# Swapping residues on a nanobody against a YbaB/EbfC protein

The target is a YbaB/EbfC DNA-binding family protein from Amycolatopsis.

Target sequence: MSYQDELYHLAREIDATVAAVEQAATGAARNRVTWMLPGELGSVTVTGAGELVDVSVDVAAMKDYSTASLSRQLLLGIQRAEETAARRFETAIAAVRDEERLV

Starting nanobody, numbered sequentially along the chain: QVQLQESGGGLVQAGGSLRLSCAASGSISSFDYMGWYRQAPGKQRELVAVIEDDDTLYADSVKGRFTISRDNAKNTVYLQMDSLRPEDTAVYYCNAVTNEENSASYWGQGTQVTVSS

Structure prediction before any mutation:
């Protein structure tokens, strides 16, 4: 097997891996995951890639909590939802990359 | 179904201490959040403390006096309340939230804490 044949084969494997990763990333960006906040405050919605797309606060929570309590709980919940989704996305992308390299 | 059971409430003198416990039982063995909330008669429910893994969040009114902690093996959350004040008098409620496949929030029935001057 010539050196040129090996380089050509490697380049095609790299291209296939990049395409598979791009497809998984596109699919993740279309997904939505709703994350419930503590204290029945409401929920946040993130993409499968960890991008925040919506925050919903329950009307009852707006009456039951002070503004400071609402803000602190929202910040905690948003940060955790984004971090969790991003971590899951990184794991999924790594798995796609590894599968392509085994082929 | 999950059940939350609070314990450790009672009557205590100002400056004293109490430790609240909340044990979760039932079909769910892990929670993303566990926390304590309180409500005095005629007042809004307020956050006391919430814990998620190693991260904690406290209301400003209790920082430095209360400590939340969690025993994941027992599915139990604790609230150590030190330097208690009459304004801490309230019913204290436990909340637990899971965001696994079916998101759910659970509340305990509450435990009374009364701080006398």
């Amino acid at each position: 097997m010539s050196y040129q044949d090996e380089l050509y084969h490697l380049a095609r494997e790299i291209d296939a891996t990049v395409a598979a990763v791009e497809q998984a990333a596109t699919g993740a960006a279309r997904n939505r995951v709703t994350w419930m906040l503590p204290g029945e405050l409401g929920s946040v919605t993130v993409t499968g890639a960890g991008e925040l797309v919506d925050v919903s606060v329950d009307v009852a929570a707006m009456k039951d909590y002070s503004t400071a309590s609402l803000s602190r709980q929202l910040l905690l919940g948003i940060q955790r939802a984004e971090e969790t989704a991003a971590r899951r996305f990184e794991t999924a992308i790594a798995a796609v990359r590894d599968e392509e390299r085994l082929v | 179904q999950v059940q939350l059971q609070e314990s450790g409430g009672g009557l205590v003198q100002a400056g004293g201490s109490l430790r609240l416990s909340c044990a979760a039982s039932g079909s769910i063995s892990s929670f993303d959040y566990m926390g304590w909330y309180r409500q005095a008669p005629g007042k809004q429910r307020e956050l006391v403390a919430v814990i998620e893994d190693d991260d904690t969040l406290y209301a400003d009114s209790v920082k430095g006096r209360f400590t939340i902690s969690r025993d994941n093996a027992k599915n139990t959350v604790y609230l150590q309340m030190d330097s208690l004040r009459p304004e801490d008098t309230a019913v204290y409620y436990c909340n637990a939230v899971t965001n696994e496949e079916n998101s759910a929030s659970y509340w305990g029935q509450g435990t009374q804490v009364t701080v006398s001057s």

Every structure and binding outcome here is computed, not measured.

## Y33S, E52Y, N99M and S103L

The binder's Tyr33 touches target Trp35, Pro38, Leu76 and Arg80, its Glu52 pairs with target Arg80, and its Asn99 and Ser103 meet target Met36. What happens when all four change?

Predicted binding is greatly reduced. The mutant has no reliable pose, and no single swap can be blamed.

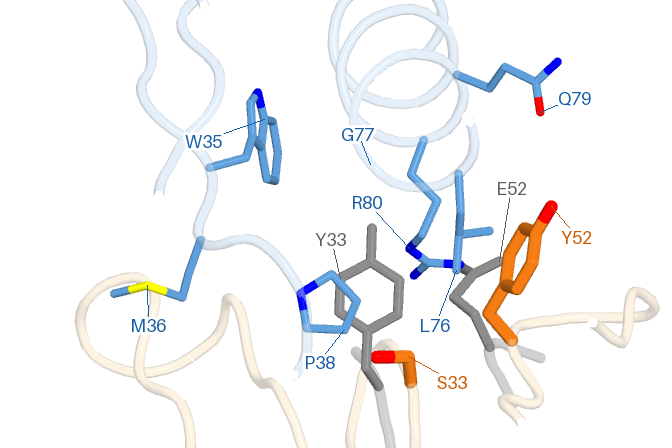
Y33S and E52Y near target Trp35, Pro38 and Arg80, with old side chains gray, new ones orange and target residues blue. These views use one predicted model apiece and draw its polar contacts as dashes; the text counts only contacts that most of the models share.

## Y33R

Binder Tyr33 hydrogen-bonds to target Trp35. Can arginine take its place?

The modelled interface deteriorates. Arg33 bonds to the backbone of target Met36 and lies against Leu37 and Pro38, but the nanobody shifts, and its Tyr37 loses target Tyr65 and Gln73. A flexible, charged chain may be a poor substitute for a ring on this largely nonpolar patch.

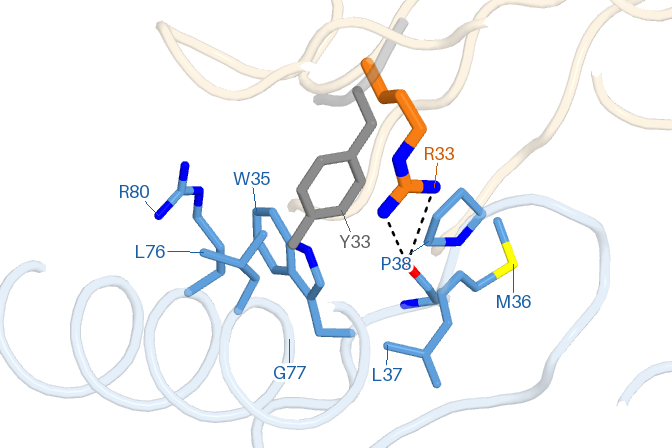
Y33R beside target Trp35, Met36, Leu37 and Pro38.

## N95D

Binder Asn95, in CDR3, hydrogen-bonds to the backbone of target Gly39. How does the similarly shaped aspartate fare?

This mutant is a poorer predicted binder. The bond survives, though binder Ser103 loses target Met36. The contacts explain little, but a negative charge near target Glu40 may be unwelcome.

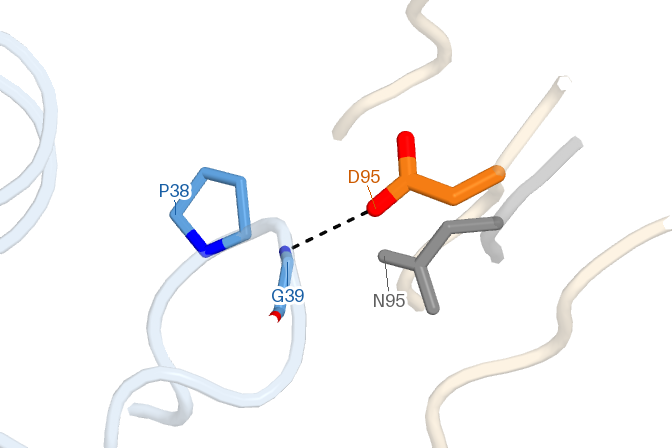
N95D beside target Pro38 and Gly39.

## N99V

Binder Asn99 rests against target Trp35 and Met36 and hydrogen-bonds to the latter's backbone. What does valine do here?

Predicted binding is reduced. The mutant's placement is uncertain, but valine's side chain cannot form hydrogen bonds, which may be the cost.

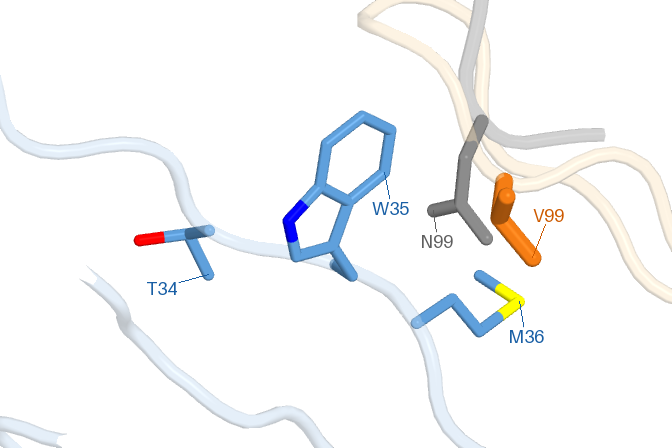
N99V beside target Thr34, Trp35 and Met36.

## Y33R, N95F, N99F and S105L

Binder Tyr33, Asn95, Asn99 and Ser105 line the target stretch from Trp35 to Glu40. How does it respond to an arginine and three hydrophobic side chains?

The modelled interface deteriorates sharply, and no dependable pose emerges. Removing both asparagines' bonds to the target backbone could contribute.

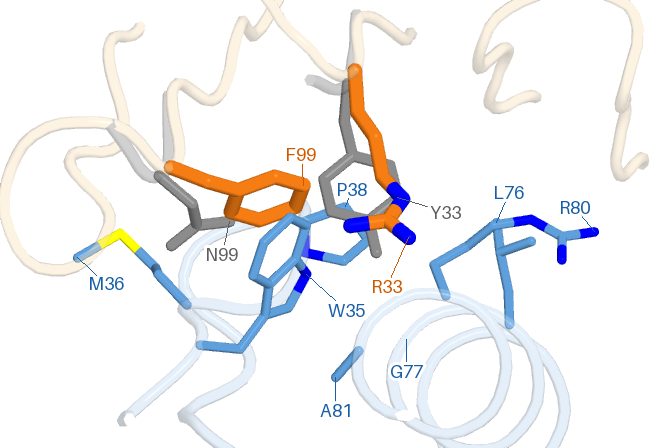
Y33R and N99F overlaid on the earlier pose, near target Trp35, Met36 and Arg80.

## Y33F, L57T, N95Q and A104V

Binder Tyr33 and Asn95 bond to target Trp35 and Gly39, respectively. Binder Leu57 lies against target Arg72 and Leu76, and binder Ala104 grazes target Met36. What comes of swapping them together?

The result is a much poorer predicted binder. Without a trustworthy pose, the cause stays unclear.

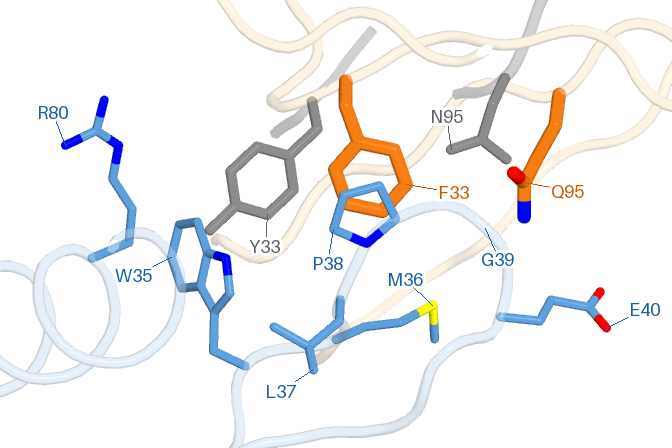
Y33F and N95Q near target Trp35, Pro38 and Gly39.

## N99F

Binder Asn99 touches target Trp35 and Met36. Does an aromatic ring suit those neighbours?

Predicted binding is reduced, and the new contacts cannot be assigned with confidence. Like valine, phenylalanine lacks the amide that bonds to the target backbone, a plausible reason.

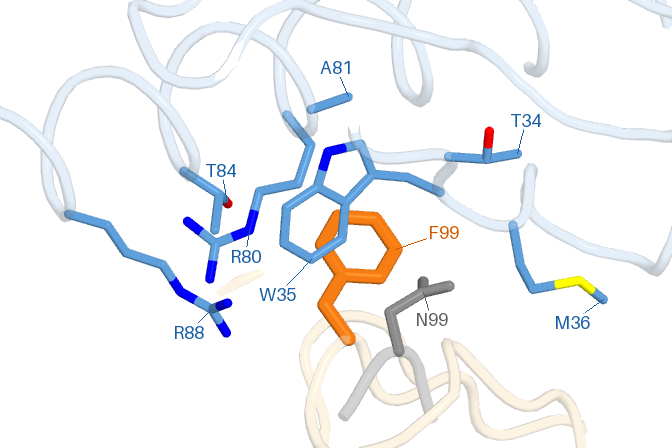
N99F near target Trp35, Met36 and Arg80.

## N99E

The amide of binder Asn99 bonds to the backbone of target Met36. What if it gives way to glutamate, which is also polar?

The modelled interface deteriorates. Glu99 keeps target Trp35 but loses Met36, and binder Asn95 loses its bond to target Gly39. Polarity alone seems insufficient, perhaps because glutamate is longer and cannot donate a hydrogen bond.

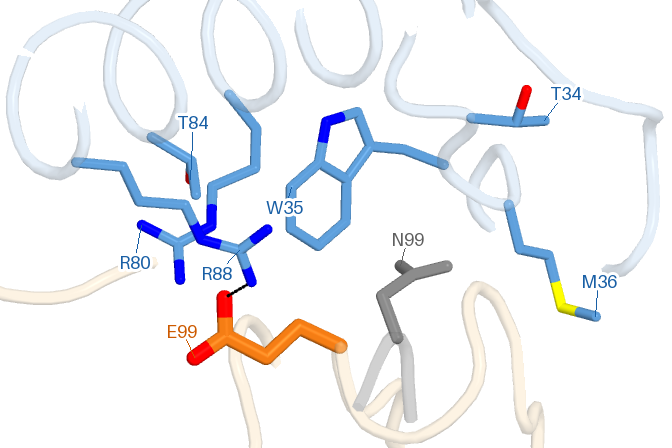
N99E near target Trp35, Met36 and Arg88.

## Y33R, L57V, Y58R and N99D

Binder Tyr33 and Asn99 both meet target Trp35, while binder Leu57 contacts target Arg72 and binder Tyr58 just brushes it. What do a valine and three new charges bring?

Predicted binding is greatly reduced, with no credible pose to inspect. Y33R was unfavorable alone and may share the blame. The starting nanobody remains the best design so far.

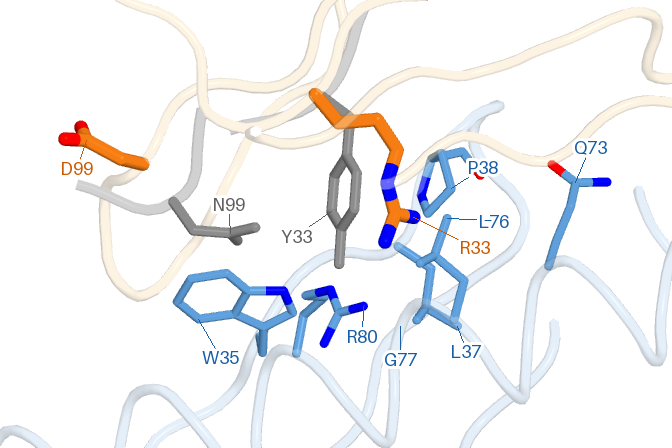
Y33R and N99D overlaid on the earlier pose, near target Trp35, Pro38 and Arg80.

## E52D

Binder Glu52, in CDR2, forms a salt bridge with target Arg80. Does shortening it by one carbon matter?

It does: predicted binding is improved. Asp52 keeps the bridge, while binder Tyr33 gains contact with target Leu37, binder Leu47 settles against target Ser69, and binder Ser105 hydrogen-bonds to target Glu40. The shorter acid may let the nanobody seat more snugly. This becomes the best design so far, and E52D is carried forward.

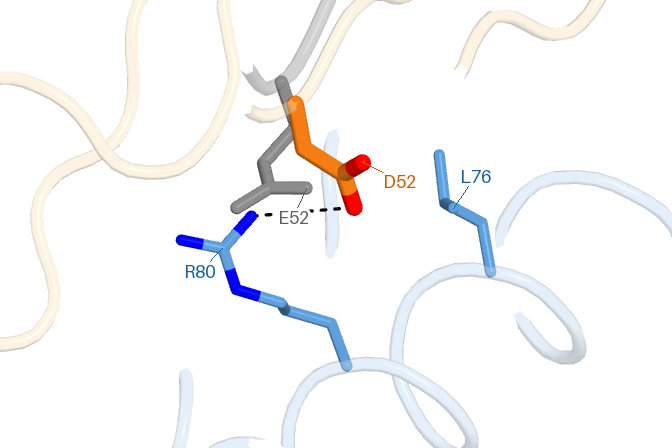
E52D beside target Leu76 and Arg80.

## N99F on the Asp52 design

Binder Asn99 still holds target Trp35 and Met36. How does phenylalanine behave in this background?

The mutant is a poorer predicted binder than the best design so far. Phe99 touches target Trp35, Arg80 and Thr84, and its backbone bonds to target Arg88. However, it gives up the bond to target Met36, and binder Leu47 loses target Ser69. Binder Ser103 picks up a bond to that Met36 backbone, apparently without making up the difference.

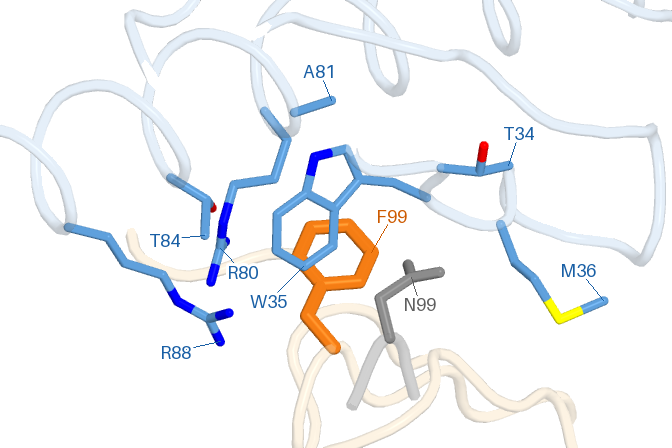
N99F among target Trp35, Arg80, Thr84 and Arg88.

## Y33F, T98N, N99Q and A104S

Binder Tyr33 now lies against target Leu37, Pro38, Leu76 and Arg80. In the binder's CDR3, Thr98 has no stable partner, Asn99 bonds to target Met36, and Ala104 skims that same residue. What do four conservative swaps add up to?

The modelled interface deteriorates. Gln99 preserves asparagine's contacts, and Asn98 and Ser104 add none. Phe33 loses target Leu37, binder Leu47 eases off target Ser69, and binder Ser105 loses its bond to target Glu40. Undoing the gains that came with E52D may explain the result, though no swap is isolated.

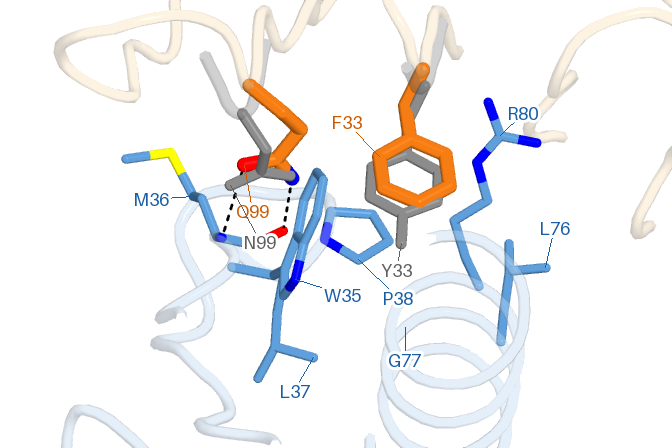
Y33F and N99Q near target Trp35, Met36, Leu37 and Pro38.

## N95I

Binder Asn95 sits against target Gly39 and bonds to its backbone. Can isoleucine fill that space?

Predicted binding is greatly reduced, and the mutant cannot be placed reliably. A branched, nonpolar side chain probably fits badly against exposed backbone that needs a polar partner.

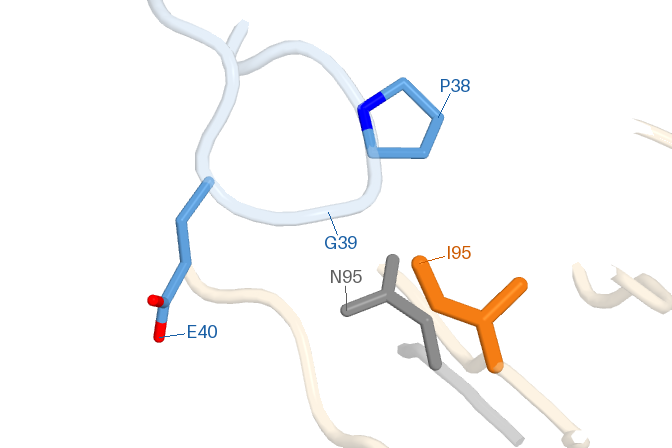
N95I beside target Pro38, Gly39 and Glu40.

## Y33H

Binder Tyr33 spans the target's loop at Leu37 and Pro38 and its helix at Leu76 and Arg80. What about a smaller ring?

Histidine makes a poorer predicted binder. It bonds to target Trp35 and the Met36 backbone and keeps Pro38, but leaves Leu37 and the helix. Binder Asp32 also loses a salt bridge to target Arg80, and binder Gln44 loses target Tyr65. As with arginine, new hydrogen bonds seem not to replace tyrosine's broad ring.

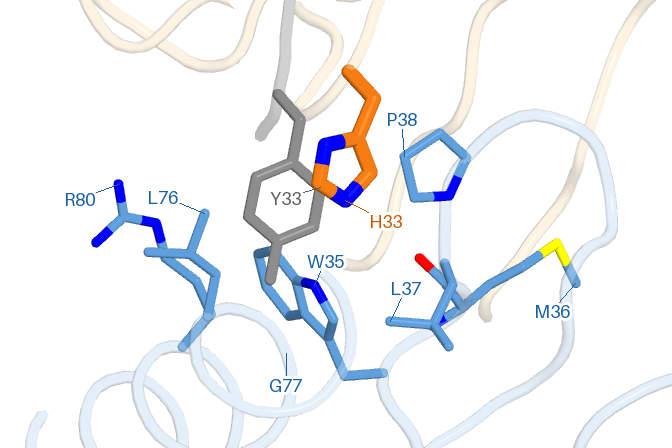
Y33H near target Trp35, Met36, Pro38 and Leu76.

## Y33N, D53E, N99L and S103F

Binder Tyr33 touches target Arg80, with which binder Asp53 forms a salt bridge, and binder Asn99 and Ser103 contact target Met36. Where does changing this set lead?

The modelled interface deteriorates severely, leaving no convincing pose. Losing both the Tyr33 ring and the Asn99 amide is a likely contributor, given the single swaps.

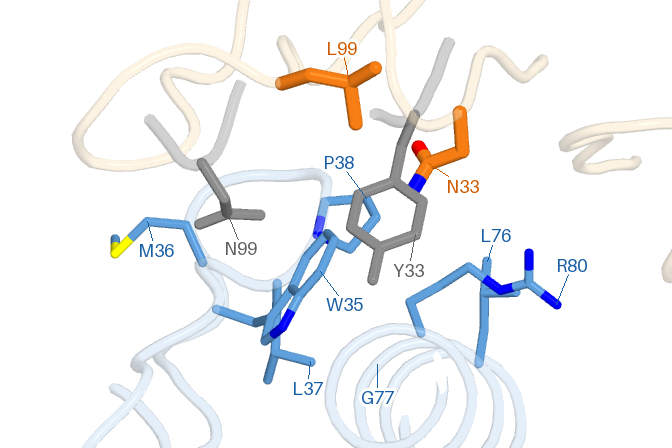
Y33N and N99L near target Trp35, Met36 and Arg80.

## D52Y, Y58L, S103D and S105R

Binder Asp52 pairs with target Arg80, and binder Tyr58 brushes target Arg72. Binder Ser103 and Ser105 meet target Met36 and Glu40, respectively. What follows from rearranging the charges?

Predicted binding is reduced. In a shifted pose, Tyr52 lies against target Leu76 and Arg80 and bonds to Glu83, Leu58 has no lasting partner, and Asp103 and Arg105 touch target Met36. The lost Asp52 salt bridge and Ser105 hydrogen bond may matter, but their effects cannot be separated.

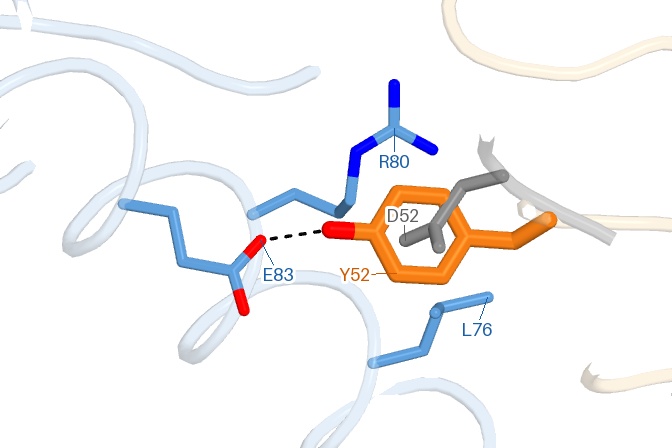
D52Y beside target Leu76, Arg80 and Glu83.

## S30R, D54R, L57T and S103P

Binder Ser30 and Asp54 have no consistent target contact. Binder Leu57 rests on target Arg72 and Leu76, and binder Ser103 on target Met36. How do two arginines, a threonine and a proline fare?

This mutant is a much better predicted binder, and all four swaps are kept. Arg54 forms a salt bridge with target Glu83, despite sitting near the positive Arg80. Thr57 touches target Ser69 and hydrogen-bonds to Arg72 and Gln73. Arg30 finds no regular partner, and Pro103 only grazes target Met36.

The nanobody also shifts: its Tyr37 bonds to target Tyr65, its Leu47 pairs backbone to backbone with target Asp64, and its Tyr33 leaves target Leu76 and Arg80. A better polar match to the target's helix may be the reason, but credit belongs to the whole set. L57T also appeared in an earlier mutant that fared badly.

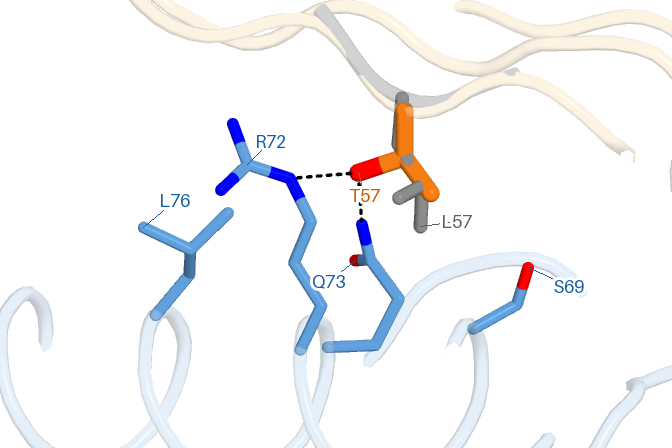
L57T near target Ser69, Arg72, Gln73 and Leu76, with the old binder overlaid on the new pose.

## What this target wants from a binder

The best design overall carries S30R, E52D, D54R, L57T and S103P. Its interface is confidently modelled, and predicted binding is greatly improved over the start.

Final sequence: QVQLQESGGGLVQAGGSLRLSCAASGSISRFDYMGWYRQAPGKQRELVAVIDDRDTTYADSVKGRFTISRDNAKNTVYLQMDSLRPEDTAVYYCNAVTNEENPASYWGQGTQVTVSS

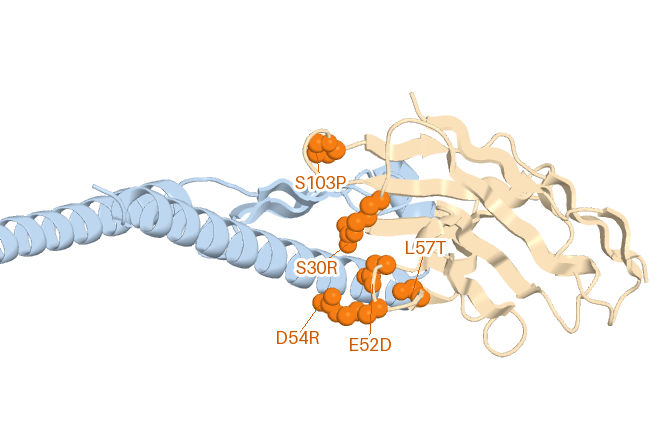
The whole final complex, with the target pale blue, the binder pale orange and side chains that differ from the start as orange spheres.

Along the target's strand and loop from Trp35 to Glu40, the predictions favor a broad aromatic ring and small, neutral amides. Binder Tyr33 covers target Trp35, Leu37 and Pro38, while binder Asn95 and Asn99 bond to the backbone of target Gly39 and Met36.

Along the helix, they favor charged and polar CDR2 residues. A short acid at binder position 52, facing target Arg80, is the only gain shown by a single swap, and binder Asp55 shares that partner. Binder Arg54 facing target Glu83, and binder Thr57 facing target Arg72 and Gln73, are supported only as part of a group. The binder's framework residues Tyr37, Arg45 and Leu47 hold the target around Asp64 and Tyr65, and its Trp107 meets target Glu40, though none was varied.

The predictions argue against arginine or histidine at binder position 33, and against acidic or hydrophobic replacements for binder Asn95 and Asn99. Every mutant that altered any of these three positions was a poorer predicted binder, even when it made new contacts.